The target is a lipocalin-like domain-containing protein from Exiguobacterium.

Target sequence: MKGWQFNKGESGEKFPDEMAWALFCTVEPKRMDATLPFYYDESVFRFSNGSESFYFKVSPSYHEFEVNVKDERGELLYYQLLRTVGKVEVLEDRRDHGELLIVMSEDRDRTVTTIELTVRPRFRVLVKEHYV

Starting nanobody, numbered sequentially along the chain: EVQLLESGGGEVQPGGSLRLSCAASGFTVSRDVMSWYRQAPGKQREWVSVIDPGGITHYAESVKGRFTISRDNAKNTLYLQMSSLRAEDTAVYYCAKFGRGGSPSQAYYWGQGTLVTVKP

Folding the sequences together gives this model.
Amino acid sequence: MKGWQFNKGESGEKFPDEMAWALFCTVEPKRMDATLPFYYDESVFRFSNGSESFYFKVSPSYHEFEVNVKDERGELLYYQLLRTVGKVEVLEDRRDHGELLIVMSEDRDRTVTTIELTVRPRFRVLVKEHYV
Amino acid sequence: EVQLLESGGGEVQPGGSLRLSCAASGFTVSRDVMSWYRQAPGKQREWVSVIDPGGITHYAESVKGRFTISRDNAKNTLYLQMSSLRAEDTAVYYCAKFGRGGSPSQAYYWGQGTLVTVKP
Repeated sequence: MKGWQFNKGESGEKFPDEMAWALFCTVEPKRMDATLPFYYDESVFRFSNGSESFYFKVSPSYHEFEVNVKDERGELLYYQLLRTVGKVEVLEDRRDHGELLIVMSEDRDRTVTTIELTVRPRFRVLVKEHYV
Repeated sequence: EVQLLESGGGEVQPGGSLRLSCAASGFTVSRDVMSWYRQAPGKQREWVSVIDPGGITHYAESVKGRFTISRDNAKNTLYLQMSSLRAEDTAVYYCAKFGRGGSPSQAYYWGQGTLVTVKP
């Protein structure tokens, strides 16, 4: 079966590409099916900031993002499975500060939820609901 | 049980148009990544088009500008509108969905196919 081929930069790309995710997470993803373009695959990133450990599961074409954050003892600090992600943007990707902006799809034309997820130096999450 | 049933194939002259349909059951088309593939005689099956739950579409270069993928959520049905058809578009066309059951060996579910013949 011949693999999928896309033109880069077509309108509608709403998620970081594989390189951007790997740089942000400082690890290569575990791909479910590496014969697919990253956008159409499901990928797992497991990484740590020295204090918290992170599990990200990214399915860009399904607009899904799953986050699991645990402390040094393995106790769950945060879990969310997001099924209606509109966009993910890397806000900062520095050694001393790593932060994502997650923008959810509009909820019934009334609200949009944003999640600012910081992974470095320490885990922090800000969730805001905005009228549209 | 996931089922995909293609229809709308037939014979057409060069430059003509056809609309293929894929009636789906056992899942919700608008919550899945849906695609069309085609296979010409003696050739490998090749990807044609894809639509994701967010409505983002992509096309193989050979069909871009001539084919349009769409869906009707109320009918749980995927479509491929083909126009400006050429002899090289002759193939069996397949509807497919990505297998979200967690098994890498079941990446896709396939329909039976519908034959499109563009007469030379």

All structures and effects on binding described here are computational predictions, not measurements.

## Candidate 1: positions 54, 98 and 107

The predicted effect of G54T+F98M+A107N on binding is detrimental. The swaps give CDR2 a branched side chain in place of glycine, while CDR3 loses an aromatic ring and gains an amide. Neither this variant nor the starting nanobody can be placed reliably on the target, so contacts cannot explain the decline. The start remains the working design.

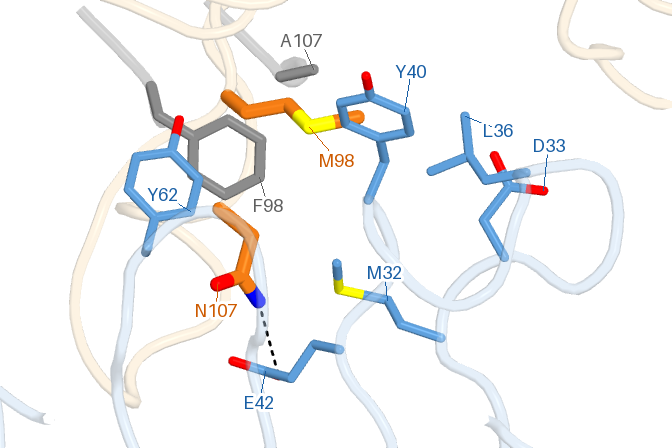
F98M and A107N, with old side chains in gray, new ones in orange, and target residues including Met32, Asp33 and Tyr62 in blue. In every panel, a dashed line is a polar contact in that particular model; the description keeps to bonds found in a majority of the models.

## Candidate 2: positions 52 and 58

Probably, D52V+H58L leaves the nanobody binding less tightly, according to the prediction. Both swaps make polar CDR2 positions hydrophobic. There is no dependable binding geometry to interpret, but removing the charge of binder Asp52 is evidently not enough in this combination.

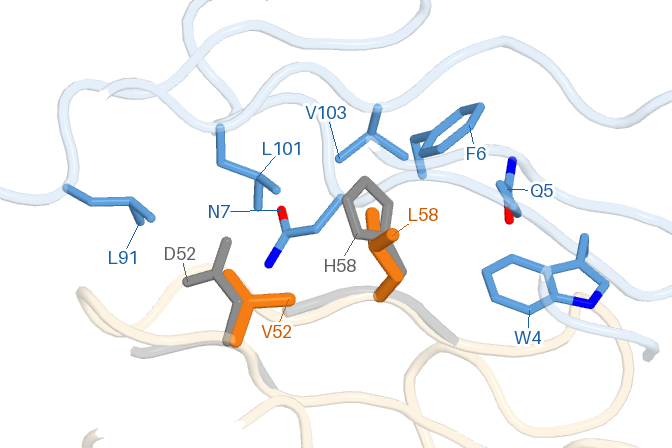
D52V and H58L with target Trp4, Phe6 and Leu91, the old binder superimposed on the new pose.

## Candidate 3: positions 57 and 98

For the T57N+F98W variant, predicted binding deteriorates. One polar residue replaces another in CDR2, and the ring at binder position 98 grows into an indole. How the nanobody sits remains uncertain, so the loss cannot be traced to either swap.

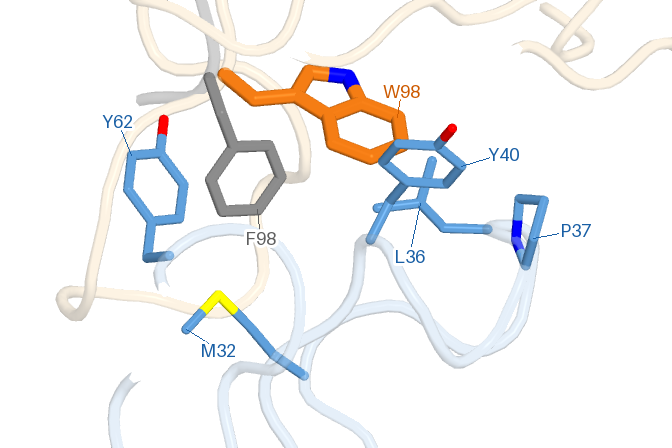
F98W with target Met32, Leu36, Tyr40 and Tyr62.

## Candidate 4: positions 98 and 108

The computed effect of F98D+Y108L on binding is unfavorable. CDR3 gives up two aromatic rings, one for a carboxylate and the other for an aliphatic side chain. Aspartate would be costly to bury, although without a trustworthy model of the complex this is conjecture.

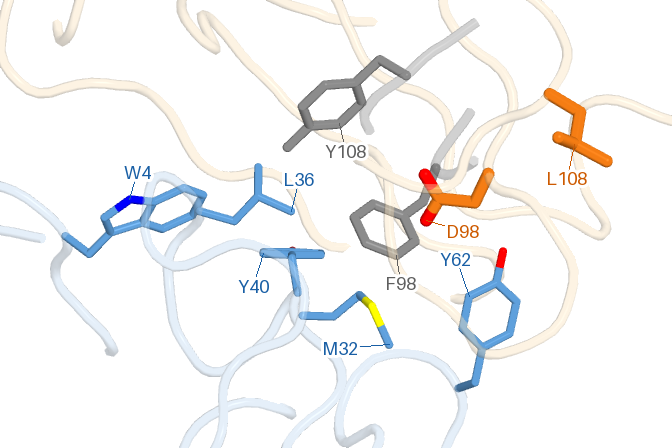
F98D and Y108L with target Trp4, Met32, Leu36 and Tyr62.

## Candidate 5: positions 54 and 98

G54N+F98M is predicted to leave the nanobody binding about as tightly as the working design. Unlike the start, this variant has interpretable contacts: binder Asn54 hydrogen-bonds to and rests against target His63, while binder Met98 only grazes target Leu36, Tyr40 and Tyr62. These bring no evident advantage, and neither swap is kept.

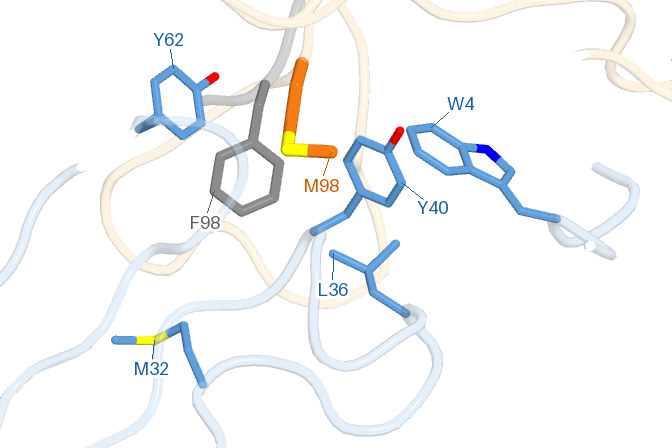
F98M with target Met32, Leu36, Tyr40 and Tyr62.

## Candidate 6: positions 58 and 104

For the H58L+P104R variant, binding is expected to weaken. Leucine removes hydrogen-bonding capacity from CDR2, and arginine brings positive charge and backbone freedom to CDR3. H58L also appears in candidate 2, but it has a companion swap in each case, and neither complex is modelled well enough to assign blame.

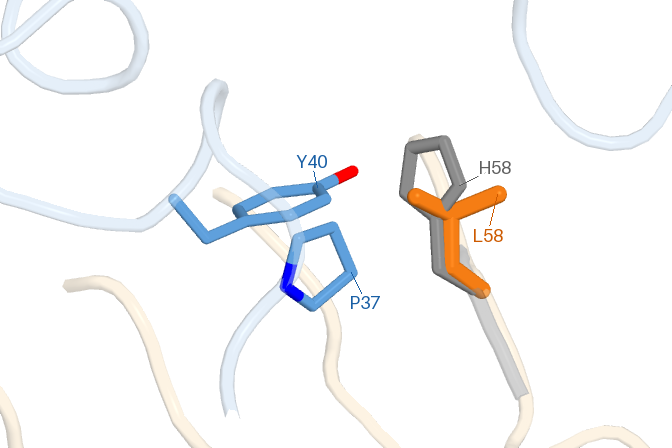
H58L with target Pro37 and Tyr40, the old binder superimposed on the new pose.

## Candidate 7: positions 52 and 107

The predicted effect of D52S+A107N on binding is strongly favorable. Where the start has no settled orientation, this variant adopts a well-defined one. Binder Ser52 lies against target Tyr40, and binder Asn107 packs against target Met32 and hydrogen-bonds to its backbone.

A small, neutral serine plausibly fits beside an aromatic ring better than aspartate, which must shed tightly held water to approach it. Neither swap is tested alone, however, and candidate 1 shows that Asn107 does not guarantee a gain. Both are carried forward in the new working design.

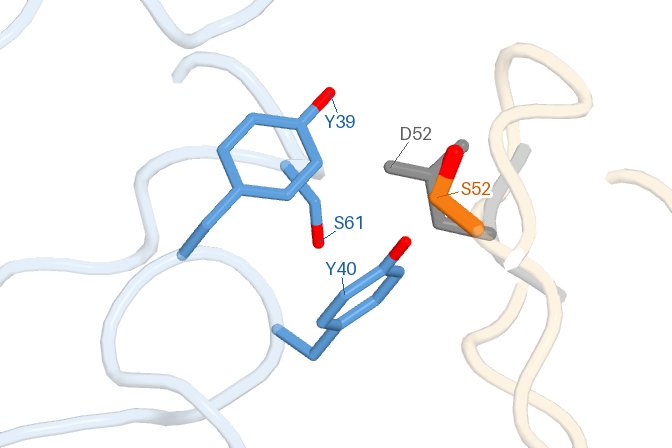
D52S with target Tyr39, Tyr40 and Ser61, the old binder superimposed on the new pose.

## Candidate 8: positions 98, 100 and 104

In the prediction, F98H+R100M+P104Q leaves the nanobody binding far less tightly. In the working design, binder Phe98 nestles among target Met32, Leu36, Asp41, Glu42 and Tyr62. Binder Arg100 forms salt bridges with target Glu42 and Glu64, hydrogen-bonds to Ser59 and leans on Tyr62, despite the like charge of target Arg83 nearby. Binder Pro104 makes no lasting contact.

The variant has no clear placement. Histidine probably suits the partly hydrophobic patch less well than phenylalanine, and methionine cannot pair with the glutamates, but their shares of the loss are unknown. The swaps are dropped.

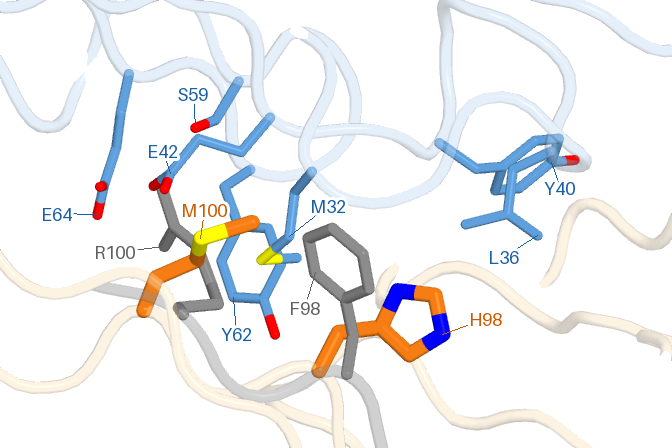
F98H and R100M with target Met32, Leu36, Glu42, Tyr62 and Glu64.

## Candidate 9: positions 33 and 56

For the V33Y+I56Y variant, modelled binding deteriorates sharply. Before the swaps, binder Val33 sits against target Tyr40 and Tyr62, with a backbone hydrogen bond to the latter. Binder Ile56 meets target Tyr39 and makes a backbone hydrogen bond to Tyr40. Afterwards the complex is poorly defined, suggesting that the target's tyrosines leave too little room for another ring at one or both positions.

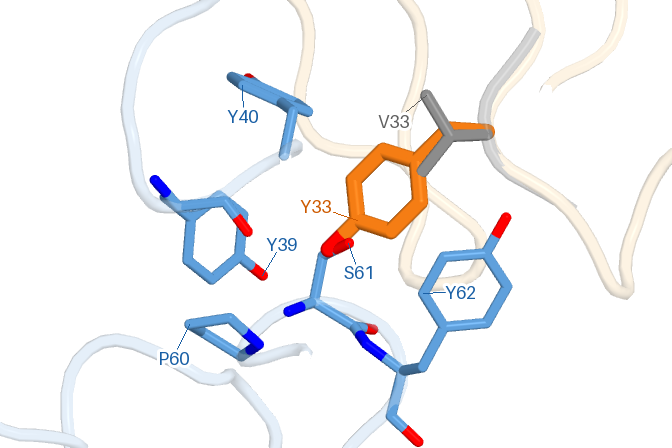
V33Y with target Tyr39, Tyr40 and Tyr62, the variant superimposed on the earlier design's pose.

## Candidate 10: positions 32, 52 and 107

The computed effect of D32Y+S52N+N107Q on binding is severely detrimental. Each swap enlarges a binder residue that touches the target: Asp32 hydrogen-bonds to target Tyr62, Ser52 abuts target Tyr40, and Asn107 bonds to the backbone of target Met32. The variant cannot be positioned with confidence. These close contacts may depend on side-chain length, though any of the swaps could dominate.

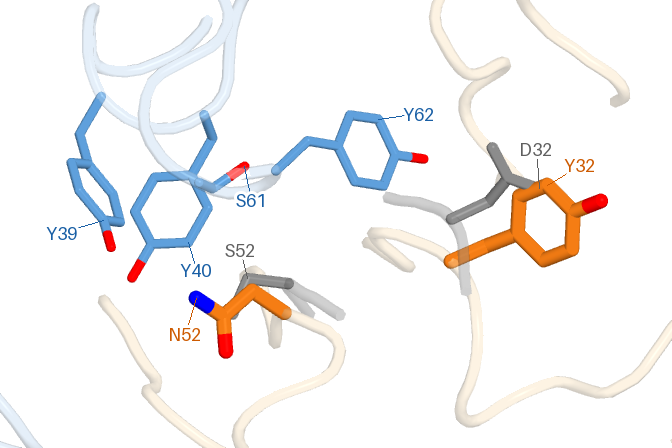
S52N and D32Y with target Tyr39, Tyr40, Ser61 and Tyr62.

## Candidate 11: positions 53 and 98

P53H+F98L is expected to leave the nanobody binding much more weakly. Binder Pro53 had rested on target Ser61 and Tyr62, and binder Phe98 had spanned the patch around target Leu36, but no reliable arrangement survives the swaps. Histidine lacks proline's compact rigidity, and leucine, although hydrophobic, may cover too little of the surface that the ring reaches.

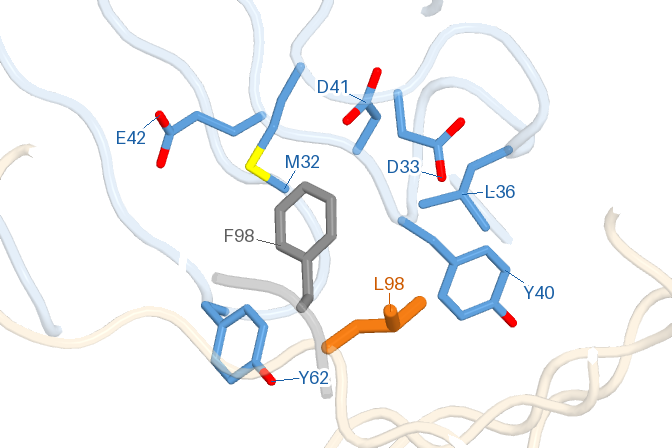
F98L with target Met32, Leu36, Asp41, Glu42 and Tyr62.

## Candidate 12: positions 35 and 51

For the S35Q+I51A variant, predicted binding falls steeply. Binder Ser35 only brushes target Leu36, and binder Ile51 scarcely reaches target Tyr40, so direct contacts do little to explain why the orientation becomes uncertain. Glutamine may crowd the interface, or alanine may weaken the internal packing that supports CDR2. Candidate 7 remains the working design.

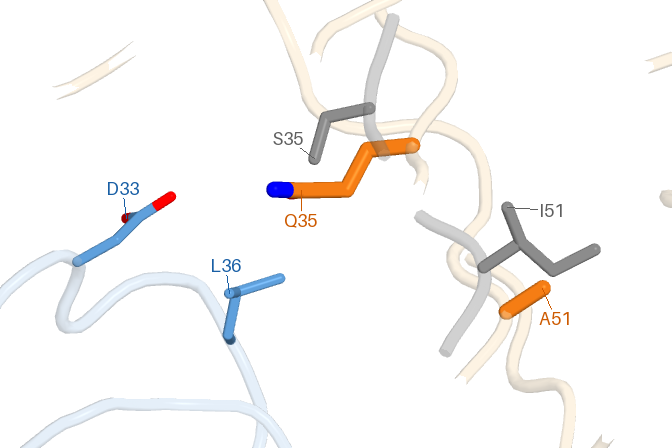
S35Q and I51A with target Asp33 and Leu36.

## Candidate 13: positions 103, 104 and 108

The modelled effect of S103V+P104Q+Y108H on binding is favorable. Binder Tyr108 both hydrogen-bonds to and packs against target Asp33, whereas His108 keeps just the hydrogen bond. Binder positions 103 and 104 have no persistent contact before or after, so the contacts do not account for the gain.

All three swaps enter the working design. That P104Q is tolerated here suggests that the loss in candidate 8 comes from F98H, R100M or both.

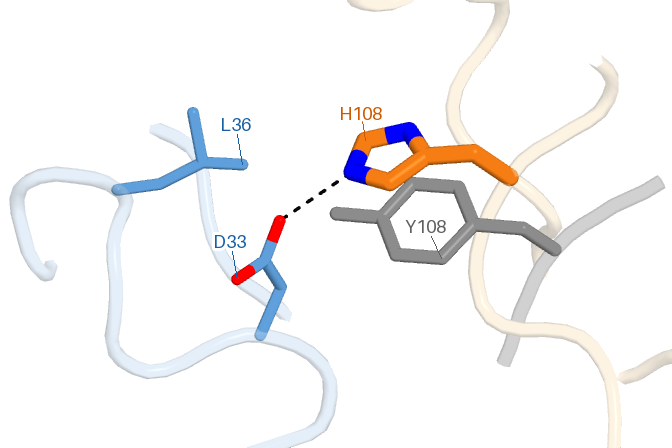
Y108H with target Asp33 and Leu36.

## Candidate 14: positions 35 and 50

Probably, S35T+V50T leaves the nanobody binding far less tightly, as computed. Binder Thr35 packs against target Leu36, which Ser35 hardly reached. Binder Val50 had contacted both target Leu36 and Tyr40; Thr50 loses Leu36 but stays against Tyr40 and adds a backbone hydrogen bond to it.

Elsewhere, binder His58 gains a backbone hydrogen bond to target Tyr40 but leaves Pro37, binder His108 settles against target Asp33, and binder Arg100 loses its salt bridge with target Glu42. The lost charge pair and a hydroxyl in a hydrophobic spot may outweigh the added hydrogen bonds. Neither swap is retained.

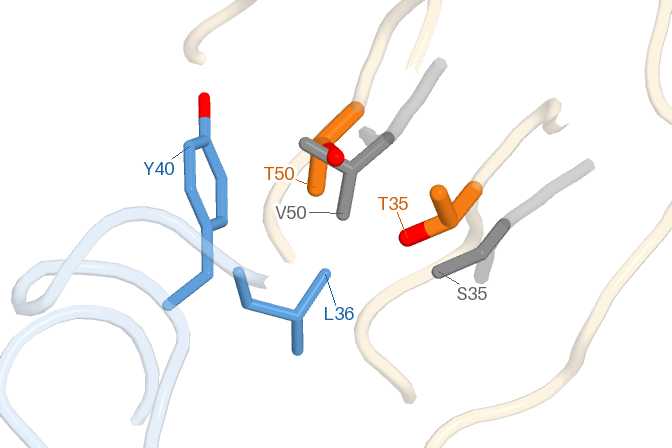
V50T and S35T with target Leu36 and Tyr40.

## Candidate 15: positions 58 and 102

For the H58D+G102P variant, predicted binding improves. Binder His58 had packed against target Pro37 and Tyr40 and hydrogen-bonded to Tyr40; Asp58 keeps only the packing with Tyr40. Binder Pro102 lightly touches target Met32, where glycine had no steady partner.

The new contacts lie in CDR3: binder Gly101 makes a backbone hydrogen bond to target Lys57, binder Val103 meets target Val44, and binder His108 packs against target Asp33. Meanwhile, binder Val33, Phe98 and Asn107 lose their packing against target Tyr40, Tyr62 and Met32, respectively. Proline may stiffen CDR3 in a shape that suits the target, although its effect cannot be separated from that of H58D. Both swaps are kept.

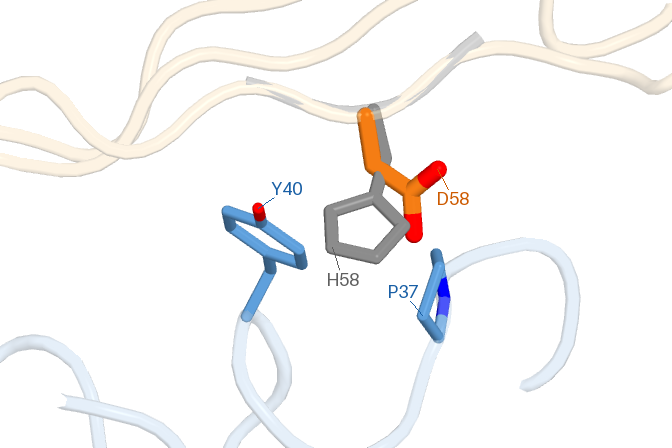
H58D with target Pro37 and Tyr40.

## The resulting design and the target's preferences

Candidate 15 ranks highest in the series, with predicted binding far better than that of the start. It carries D52S+H58D+G102P+S103V+P104Q+A107N+Y108H.

Final sequence: EVQLLESGGGEVQPGGSLRLSCAASGFTVSRDVMSWYRQAPGKQREWVSVISPGGITDYAESVKGRFTISRDNAKNTLYLQMSSLRAEDTAVYYCAKFGRGPVQSQNHYWGQGTLVTVKP

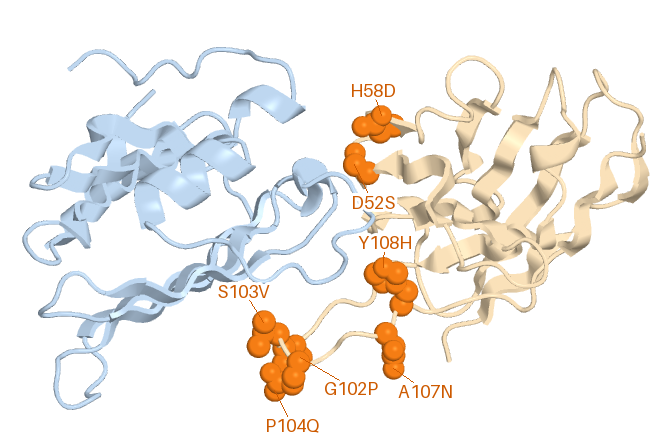
The whole final complex, with the target in pale blue, the binder in pale orange, and side chains that differ from the start as orange spheres.

The predictions favor compact side chains against the target's Tyr39, Tyr40 and Tyr62. On the binder, this means a small, neutral Ser52, nonpolar Val33, Val50, Pro53 and Ile56, and a short hydrogen-bonding Asp32, with Asp58 and a backbone hydrogen bond from Thr57 also engaging target Tyr40. From the framework, binder Trp47 covers target Leu36 and Pro37, and binder Tyr37 hydrogen-bonds to target Asp33, though neither is varied.

In CDR3, the favored binder has an aromatic Phe98 against target Met32 and Leu36, a positive Arg100 paired with target Glu42 and Glu64, and a hydrogen-bonding His108 at target Asp33. It also has a rigid Pro102, flanked by Gly101 and Val103, which reach target Lys57 and Val44. Binder Asn107 accompanies the largest gain but is not among the final steady contacts.

Because every candidate combines swaps, the cautions are inferences. The predictions favor avoiding extra bulk at binder positions 32, 33, 35, 52, 53 and 56, polarity at 50 and truncation at 51. They also favor leaving Phe98 and Arg100 in place, since no candidate that replaces either improves on its working design.